Designing a minibinder against a bacterial DjlA N-terminal domain protein

The target is a bacterial protein containing a co-chaperone DjlA N-terminal domain.

Target sequence: MITLIKKMFQGGEKEKQASFTDSEMKKRIAACVLLLEVAHADDECSPAEMAHIVETVKARFALSQAYATELLELADRERRNSVDLWQFTNYLNQKLSKDEKMAVLEDVWRIIFVDGHLEMHEDHLAHKLANLLQLTHKELIDVKLKAKAGG

Starting binder, 82 residues: SEEARRELRAMVAQLNELKAQHKRSAREKQRQIEEAKRRGKSPEEIERLKHKIRRRMRREAAGIKVVAKGLQDFIEAQRRAQ

This is the structural model for those sequences.
Amino acid sequence: MITLIKKMFQGGEKEKQASFTDSEMKKRIAACVLLLEVAHADDECSPAEMAHIVETVKARFALSQAYATELLELADRERRNSVDLWQFTNYLNQKLSKDEKMAVLEDVWRIIFVDGHLEMHEDHLAHKLANLLQLTHKELIDVKLKAKAGG
Amino acid sequence: SEEARRELRAMVAQLNELKAQHKRSAREKQRQIEEAKRRGKSPEEIERLKHKIRRRMRREAAGIKVVAKGLQDFIEAQRRAQ
Repeated sequence: MITLIKKMFQGGEKEKQASFTDSEMKKRIAACVLLLEVAHADDECSPAEMAHIVETVKARFALSQAYATELLELADRERRNSVDLWQFTNYLNQKLSKDEKMAVLEDVWRIIFVDGHLEMHEDHLAHKLANLLQLTHKELIDVKLKAKAGG
Repeated sequence: SEEARRELRAMVAQLNELKAQHKRSAREKQRQIEEAKRRGKSPEEIERLKHKIRRRMRREAAGIKVVAKGLQDFIEAQRRAQ
């Protein structure tokens, strides 16, 4: 993915576009890291569970199957190489609007509710992510209800 | 179009592989329960393991449903483009 993007944007004016695309990719990577952290909260993430995350990412970012899969593979490597989530949430706080951060948290809730059930450790993780994203408890609950109602 | 047909075949293959993996997971999880019984785990420990396994299987099935829905949506979009 990164190689393909750099190949598409070469040259002076394309260098500016590549810099913009790189910033967008970093935002997408950071958001995907949060989704993957939720998916691995139970120590396992089956191929079917990963496929659900791929569909979520495709819908959120309007990506093809191939790009969404590669994006998630890269994000998983970044997640595994990181000491904690602060690096990613701090970047999102700098680059995303409140509405965009709420959309990320809504996707977190959709992943949690995929089977219609909520475990206590998943609820705890969602609250931790809301704190790290500098969202209020009300905002967390608002997107939780939206995720449940909208499916 | 040829690209749409290729994409459709890939989606069907993915779905079939996920279903096959789910069946294998079910067999593996059943073996875990039998192994716990052979090792003399308490009835309470076995019931906790069964609960964890049921939750896992539900999440796998839900993920397969999401992928199947995606395939249905793709087919519907292709029909509307005709």

The binder meets the target with two helices. From the first, L18 and Q21 rest against the target's P47, and K29 pairs with the target's E44. From the second, R55, R56, R58 and R59 face an acidic surface formed by the target's D42, E44, E49, D115, E119 and E122. Farther along, the binder's E60, A62, V66 and V67 lie against neighboring loops and helix.

All structures here, and all judgments of whether binding rises, falls or holds, come from computation rather than measurement. Mutations are always in the binder. Each mutant is compared with the reference, the best design up to that point, which changes only when a mutant beats it.

1. E60R, compared with the reference, produces looser predicted binding. On the second helix, E60 lies against the target's S46 and A48, whereas arginine keeps only S46. Adding positive charge near an acidic target sounds attractive, but this arginine finds no salt bridge, and the lost contact may account for the cost.

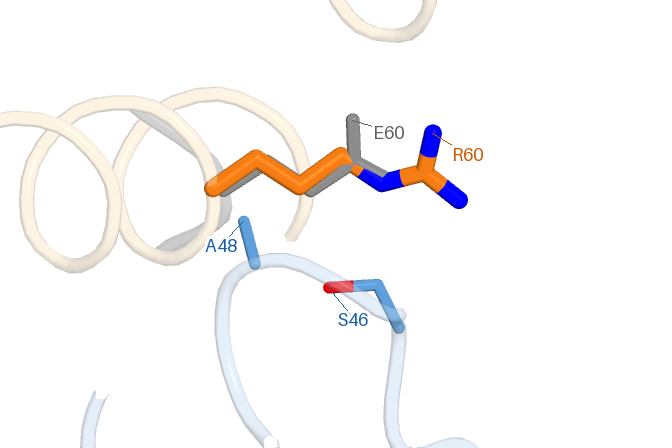
E60R beside the target's S46 and A48, with the old side chain in gray, the new one in orange and target residues in blue. The close-ups each come from a single predicted structure, whose polar contacts are dashed; the text goes by what most predictions agree on, which may be fewer bonds.

2. The R59P mutant should bind much less tightly than the reference. R59 forms salt bridges with the target's E49 and E122 and leans on V114 and D115. With proline, the model cannot place the binder reliably. Proline removes the charge and lacks the backbone NH that a helix needs, and either could contribute.

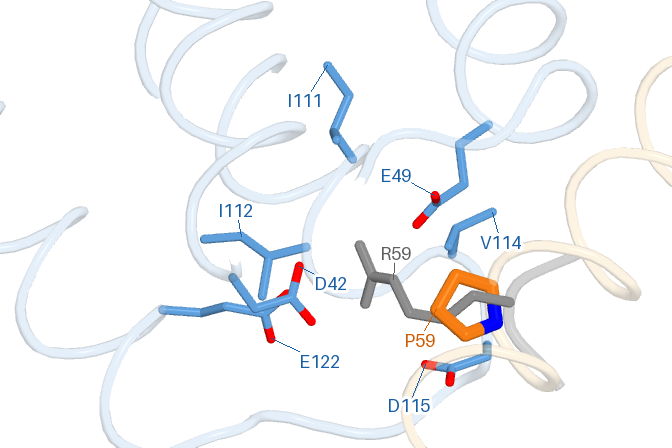
R59P with the target's E49, V114, D115, E122 and nearby residues.

3. If R58V is introduced, the predicted verdict is impairment. R58 makes a salt bridge with the target's D115 and a hydrogen bond to H117. Valine still touches D115 but can form neither bond, which probably outweighs a new contact between the binder's R56 and the target's E49.

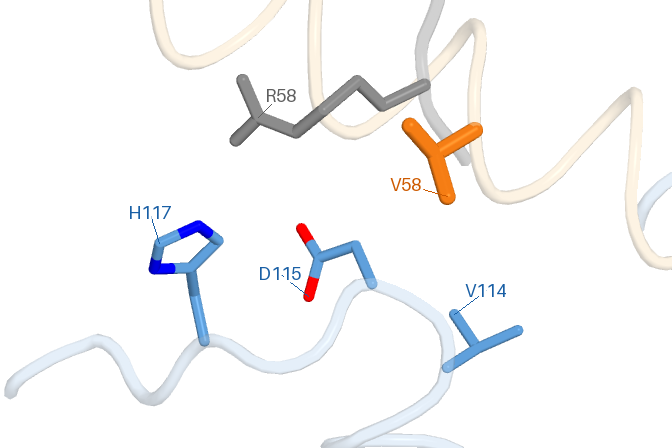
R58V with the target's V114, D115 and H117.

4. V66L loosens binding in the prediction. Both side chains sit against the target's H52 and E55, and the binder's R56 again picks up E49, so the contacts do not explain the decline. The larger leucine may simply fit this spot less comfortably.

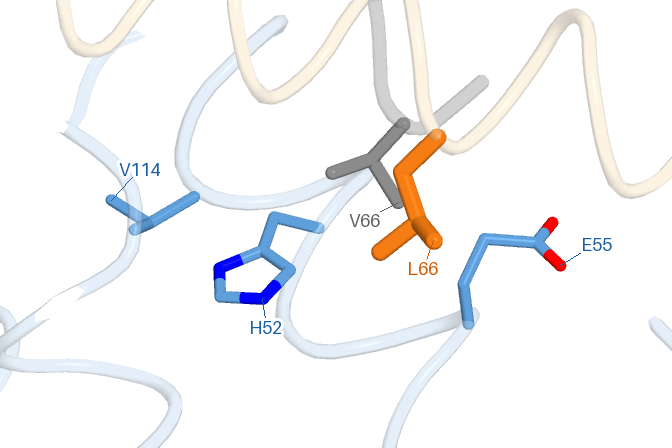
V66L with the target's H52, E55 and V114.

5. The Q21D mutant is expected to bind more tightly than the reference. Glutamine and aspartate both rest on the target's P47 from the first helix. The side chain becomes shorter and negatively charged, but no new contact accounts for the gain. Q21D becomes the reference and is carried into the mutants that follow.

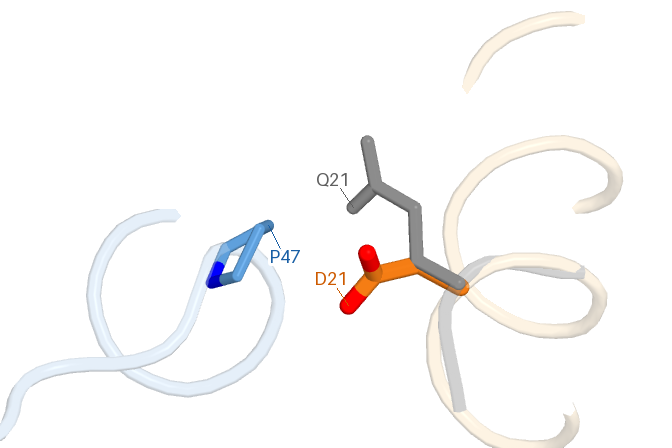
Q21D beside the target's P47.

6. With K65P, the computed verdict is weaker binding. Neither lysine nor proline keeps a lasting contact with the target. The position does lie within the second helix, between the contacting residues A62 and V66, so proline probably acts indirectly by disturbing their backbone.

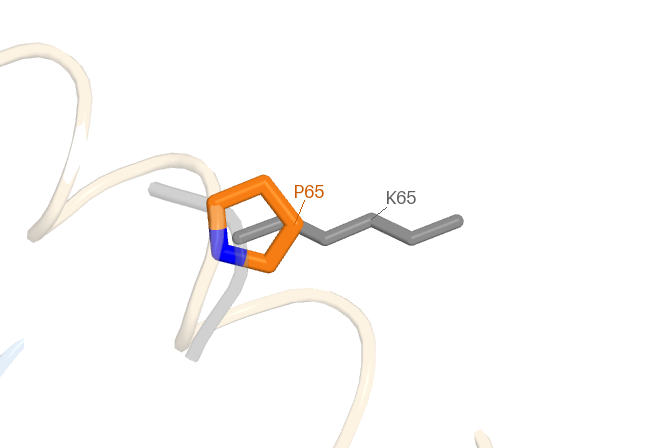
K65P, with no target residue close enough to be drawn.

7. M11R gives about the same predicted binding as the reference. On the first helix, methionine has no stable partner in the target. Arginine comes near the target's K58, a like charge, and the binder's R59 loses its salt bridge to the target's D115. Neither change shifts the outcome appreciably, and the mutation is not kept.

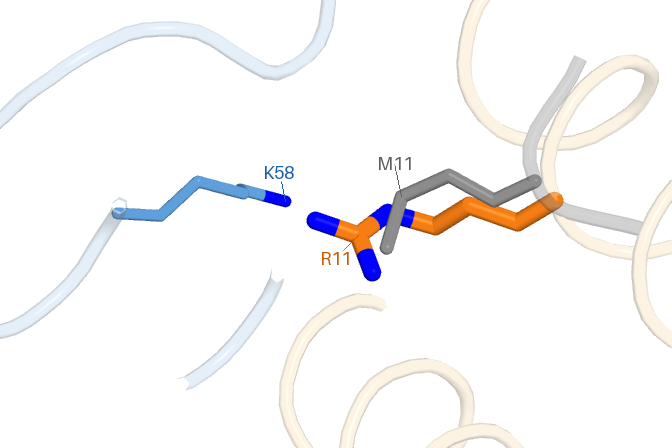
M11R near the target's K58.

8. The R59E mutant should bind far less tightly. In the current reference, R59 pairs with the target's E49, D115 and E122 and donates hydrogen bonds to the backbone of I111 and I112. Glutamate would put negative charge among those acids, and no trustworthy arrangement of the complex emerges. Since glutamate suits a helix, this result and R59P together suggest that the arginine side chain itself is needed.

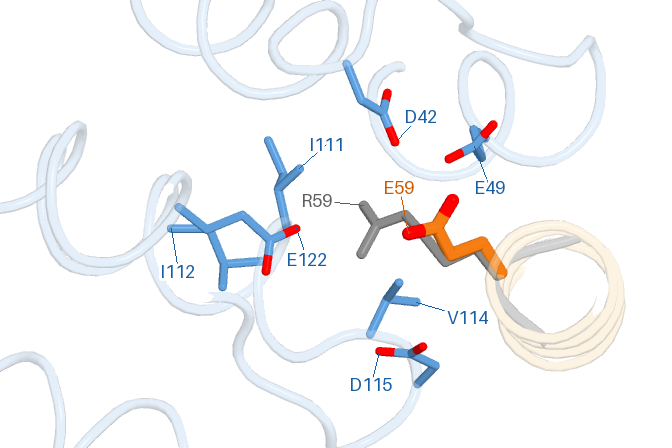
R59E laid onto the earlier design's pose, with the target's E49, I111, I112, D115, E122 and nearby residues.

9. If R58P is introduced, the prediction is severe impairment. The arginine's bonds to the target's D115 and H117 disappear, and proline only grazes D115. The binder's R55 also trades the target's D42 for D115. Valine gave up the same bonds at a smaller cost, so the extra penalty plausibly reflects a distorted helix.

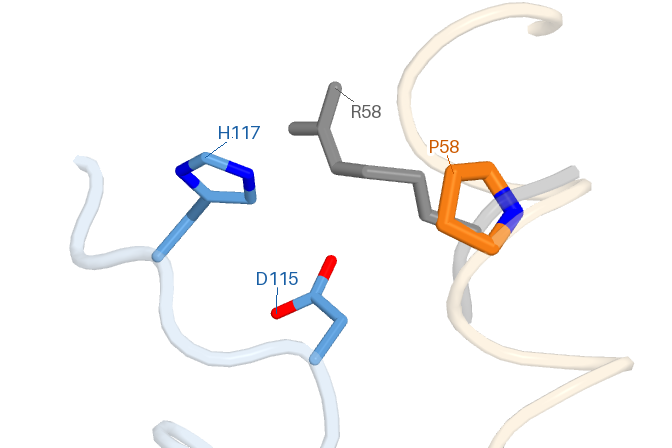
R58P with the target's D115 and H117.

10. Q14S produces looser modelled binding than the reference. From the first helix, Q14 brushes the target's A51 and Q65, while the shorter serine holds on to neither. The binder's L18 also loses the target's A48, and K29 loses its salt bridge to E44. A light contact may therefore help seat the whole helix.

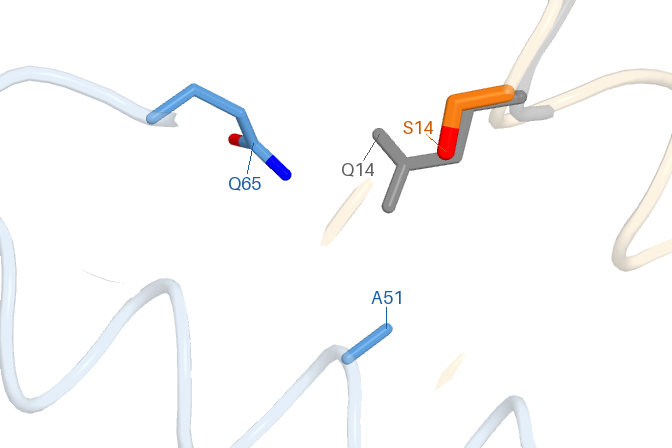
Q14S with the target's A51 and Q65.

11. The V67Q mutant is predicted to bind much more weakly. V67 nestles against the target's A51, which glutamine hardly reaches. A compact nonpolar side chain is a natural partner for alanine's methyl group, and a flexible polar amide is probably a poor substitute.

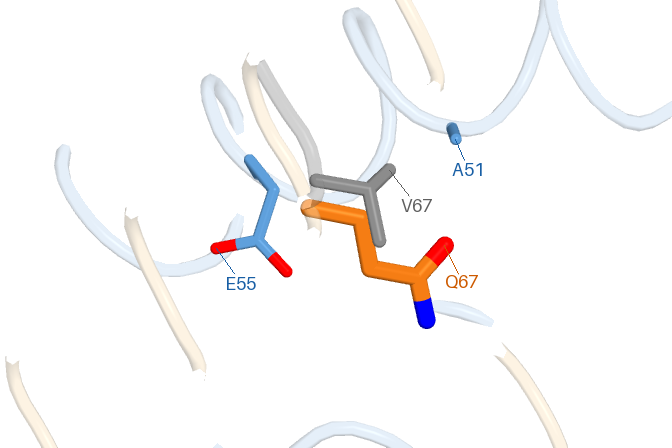
V67Q with the target's A51 and E55.

12. For A62I, the computed verdict is impairment. Isoleucine touches the target's V114 and D115 just as alanine does, but the surrounding network rearranges. The binder's H51, R55 and R59 gain bonds to the target's E119, D115 and D42, respectively. Meanwhile R56 loses D42, and R59 loses its hydrogen bonds to the backbone of I111 and I112. The added bulk seems to nudge the helix into a less favorable position.

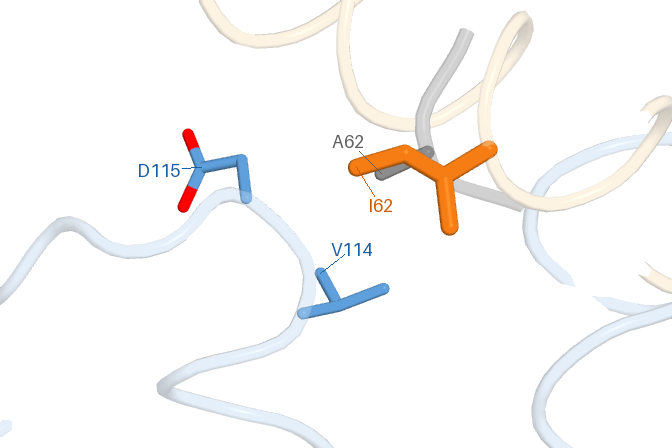
A62I against the target's V114 and D115.

13. K29F results in looser predicted binding. Lysine reaches from the first helix to pair with the target's E44, while phenylalanine finds no lasting partner. The binder's E60 gains contact with the target's A48, but R56 loses its salt bridges to D42 and E44. The lysine may help hold this acidic loop where the arginine can engage it.

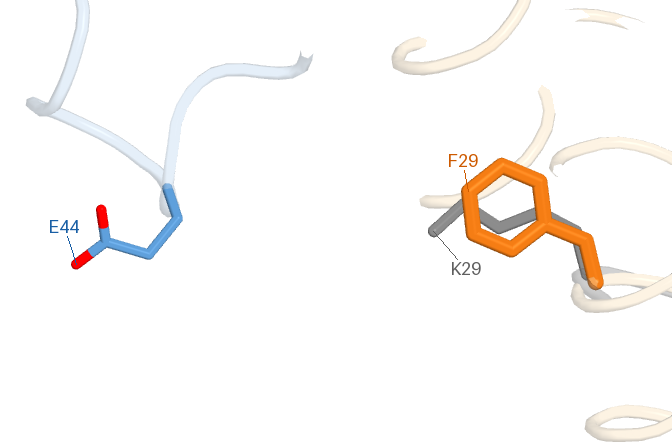
K29F beside the target's E44.

14. The R56N mutant should bind far less tightly than the reference. R56 forms salt bridges with the target's D42, E44 and E49 and a hydrogen bond to the E44 backbone. Asparagine, short and neutral, only skims D43. A new salt bridge from the binder's K52 to the target's D43 appears too little to replace that network.

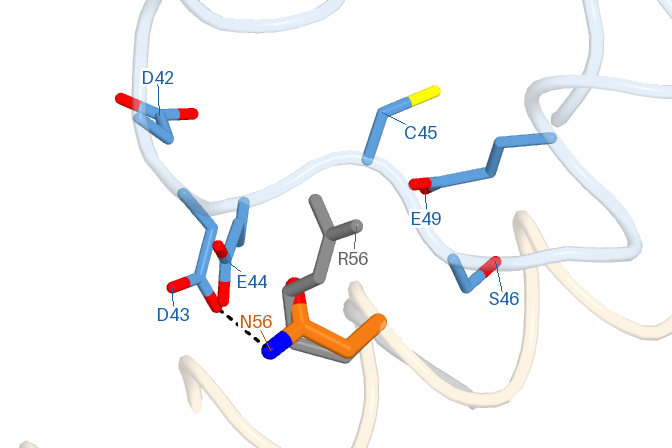
R56N with the target's D42, D43, E44, E49 and nearby residues.

15. If G63A is introduced, the predicted verdict is improvement. Glycine makes only glancing contact with the target's A48, H52 and V114. Alanine settles against A48 and E49, and the binder's I64 now meets A48 too. There are losses: R56's hydrogen bond to the target's E44 backbone, R59's packing against E49, and V66's contact with E55. The added methyl probably fills a small gap, and alanine also favors a helix more than glycine does. G63A joins Q21D in the new reference.

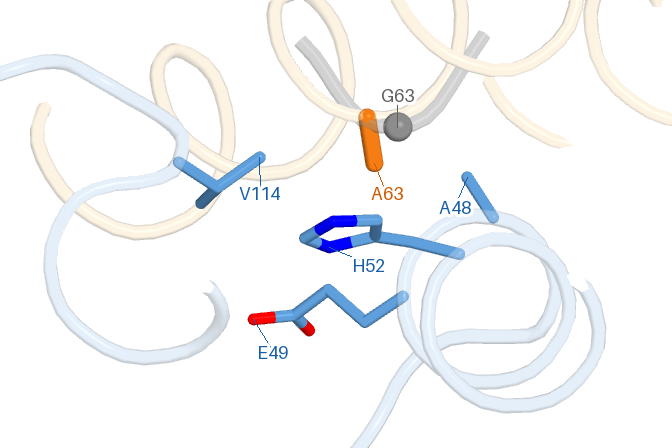
G63A with the target's A48, E49, H52 and V114.

16. R55K, compared with the reference, produces looser predicted binding. Arginine forms salt bridges with the target's D42, E119 and E122. Lysine still lies against E119 but pairs only with E122. The charge is unchanged, so the difference likely comes from arginine's broad guanidinium group, which can span acids that lysine's amine cannot.

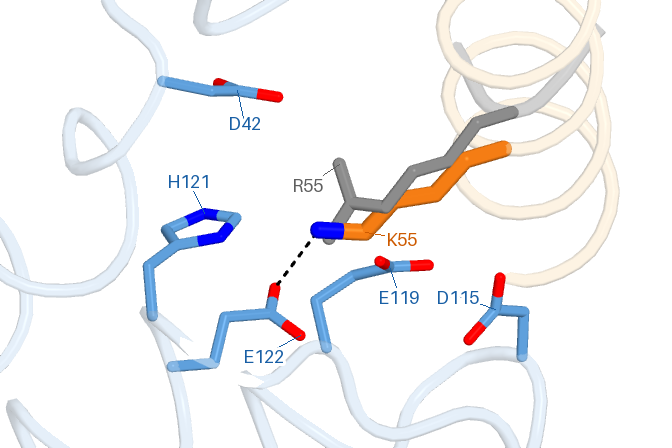
R55K with the target's D42, E119, E122 and nearby residues.

The best design overall is Q21D+G63A. It is predicted to bind far better than the starting design, and its interface is modelled with confidence.

Final binder: SEEARRELRAMVAQLNELKADHKRSAREKQRQIEEAKRRGKSPEEIERLKHKIRRRMRREAAAIKVVAKGLQDFIEAQRRAQ

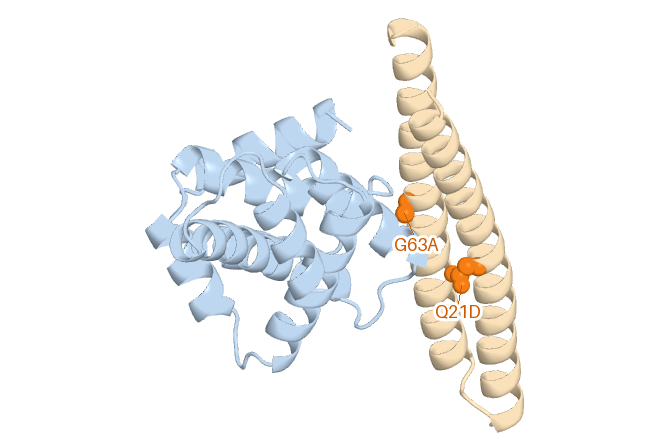
The whole final complex, with the target in pale blue, the binder in pale orange and the side chains that differ from the start as orange spheres.

For this target, the predictions favor a helix that presents arginines to the acidic surface. The binder's R56 and R59 matter greatly: R56 engages the target's D42, E44 and E49, and R59 engages E49, D115, E122 and the backbone of I111 and I112. R55 and R58 extend this network, and K29 adds a positive partner for the target's E44.

Beside that charged core, the predictions favor small nonpolar side chains on the binder: alanine at 62 and 63, and valine at 66 and 67. On the first helix, L18 covers the target's P47, A48 and A51, aspartate is preferred to glutamine at 21, and glutamine to serine at 14.

The predictions disfavor proline in the second helix, even at a position that does not touch the target. They also argue against replacing the interface arginines, adding bulk at 62 or 66, or putting glutamine at 67. Extra arginines without an acidic partner, as at 11 and 60, bring no predicted gain.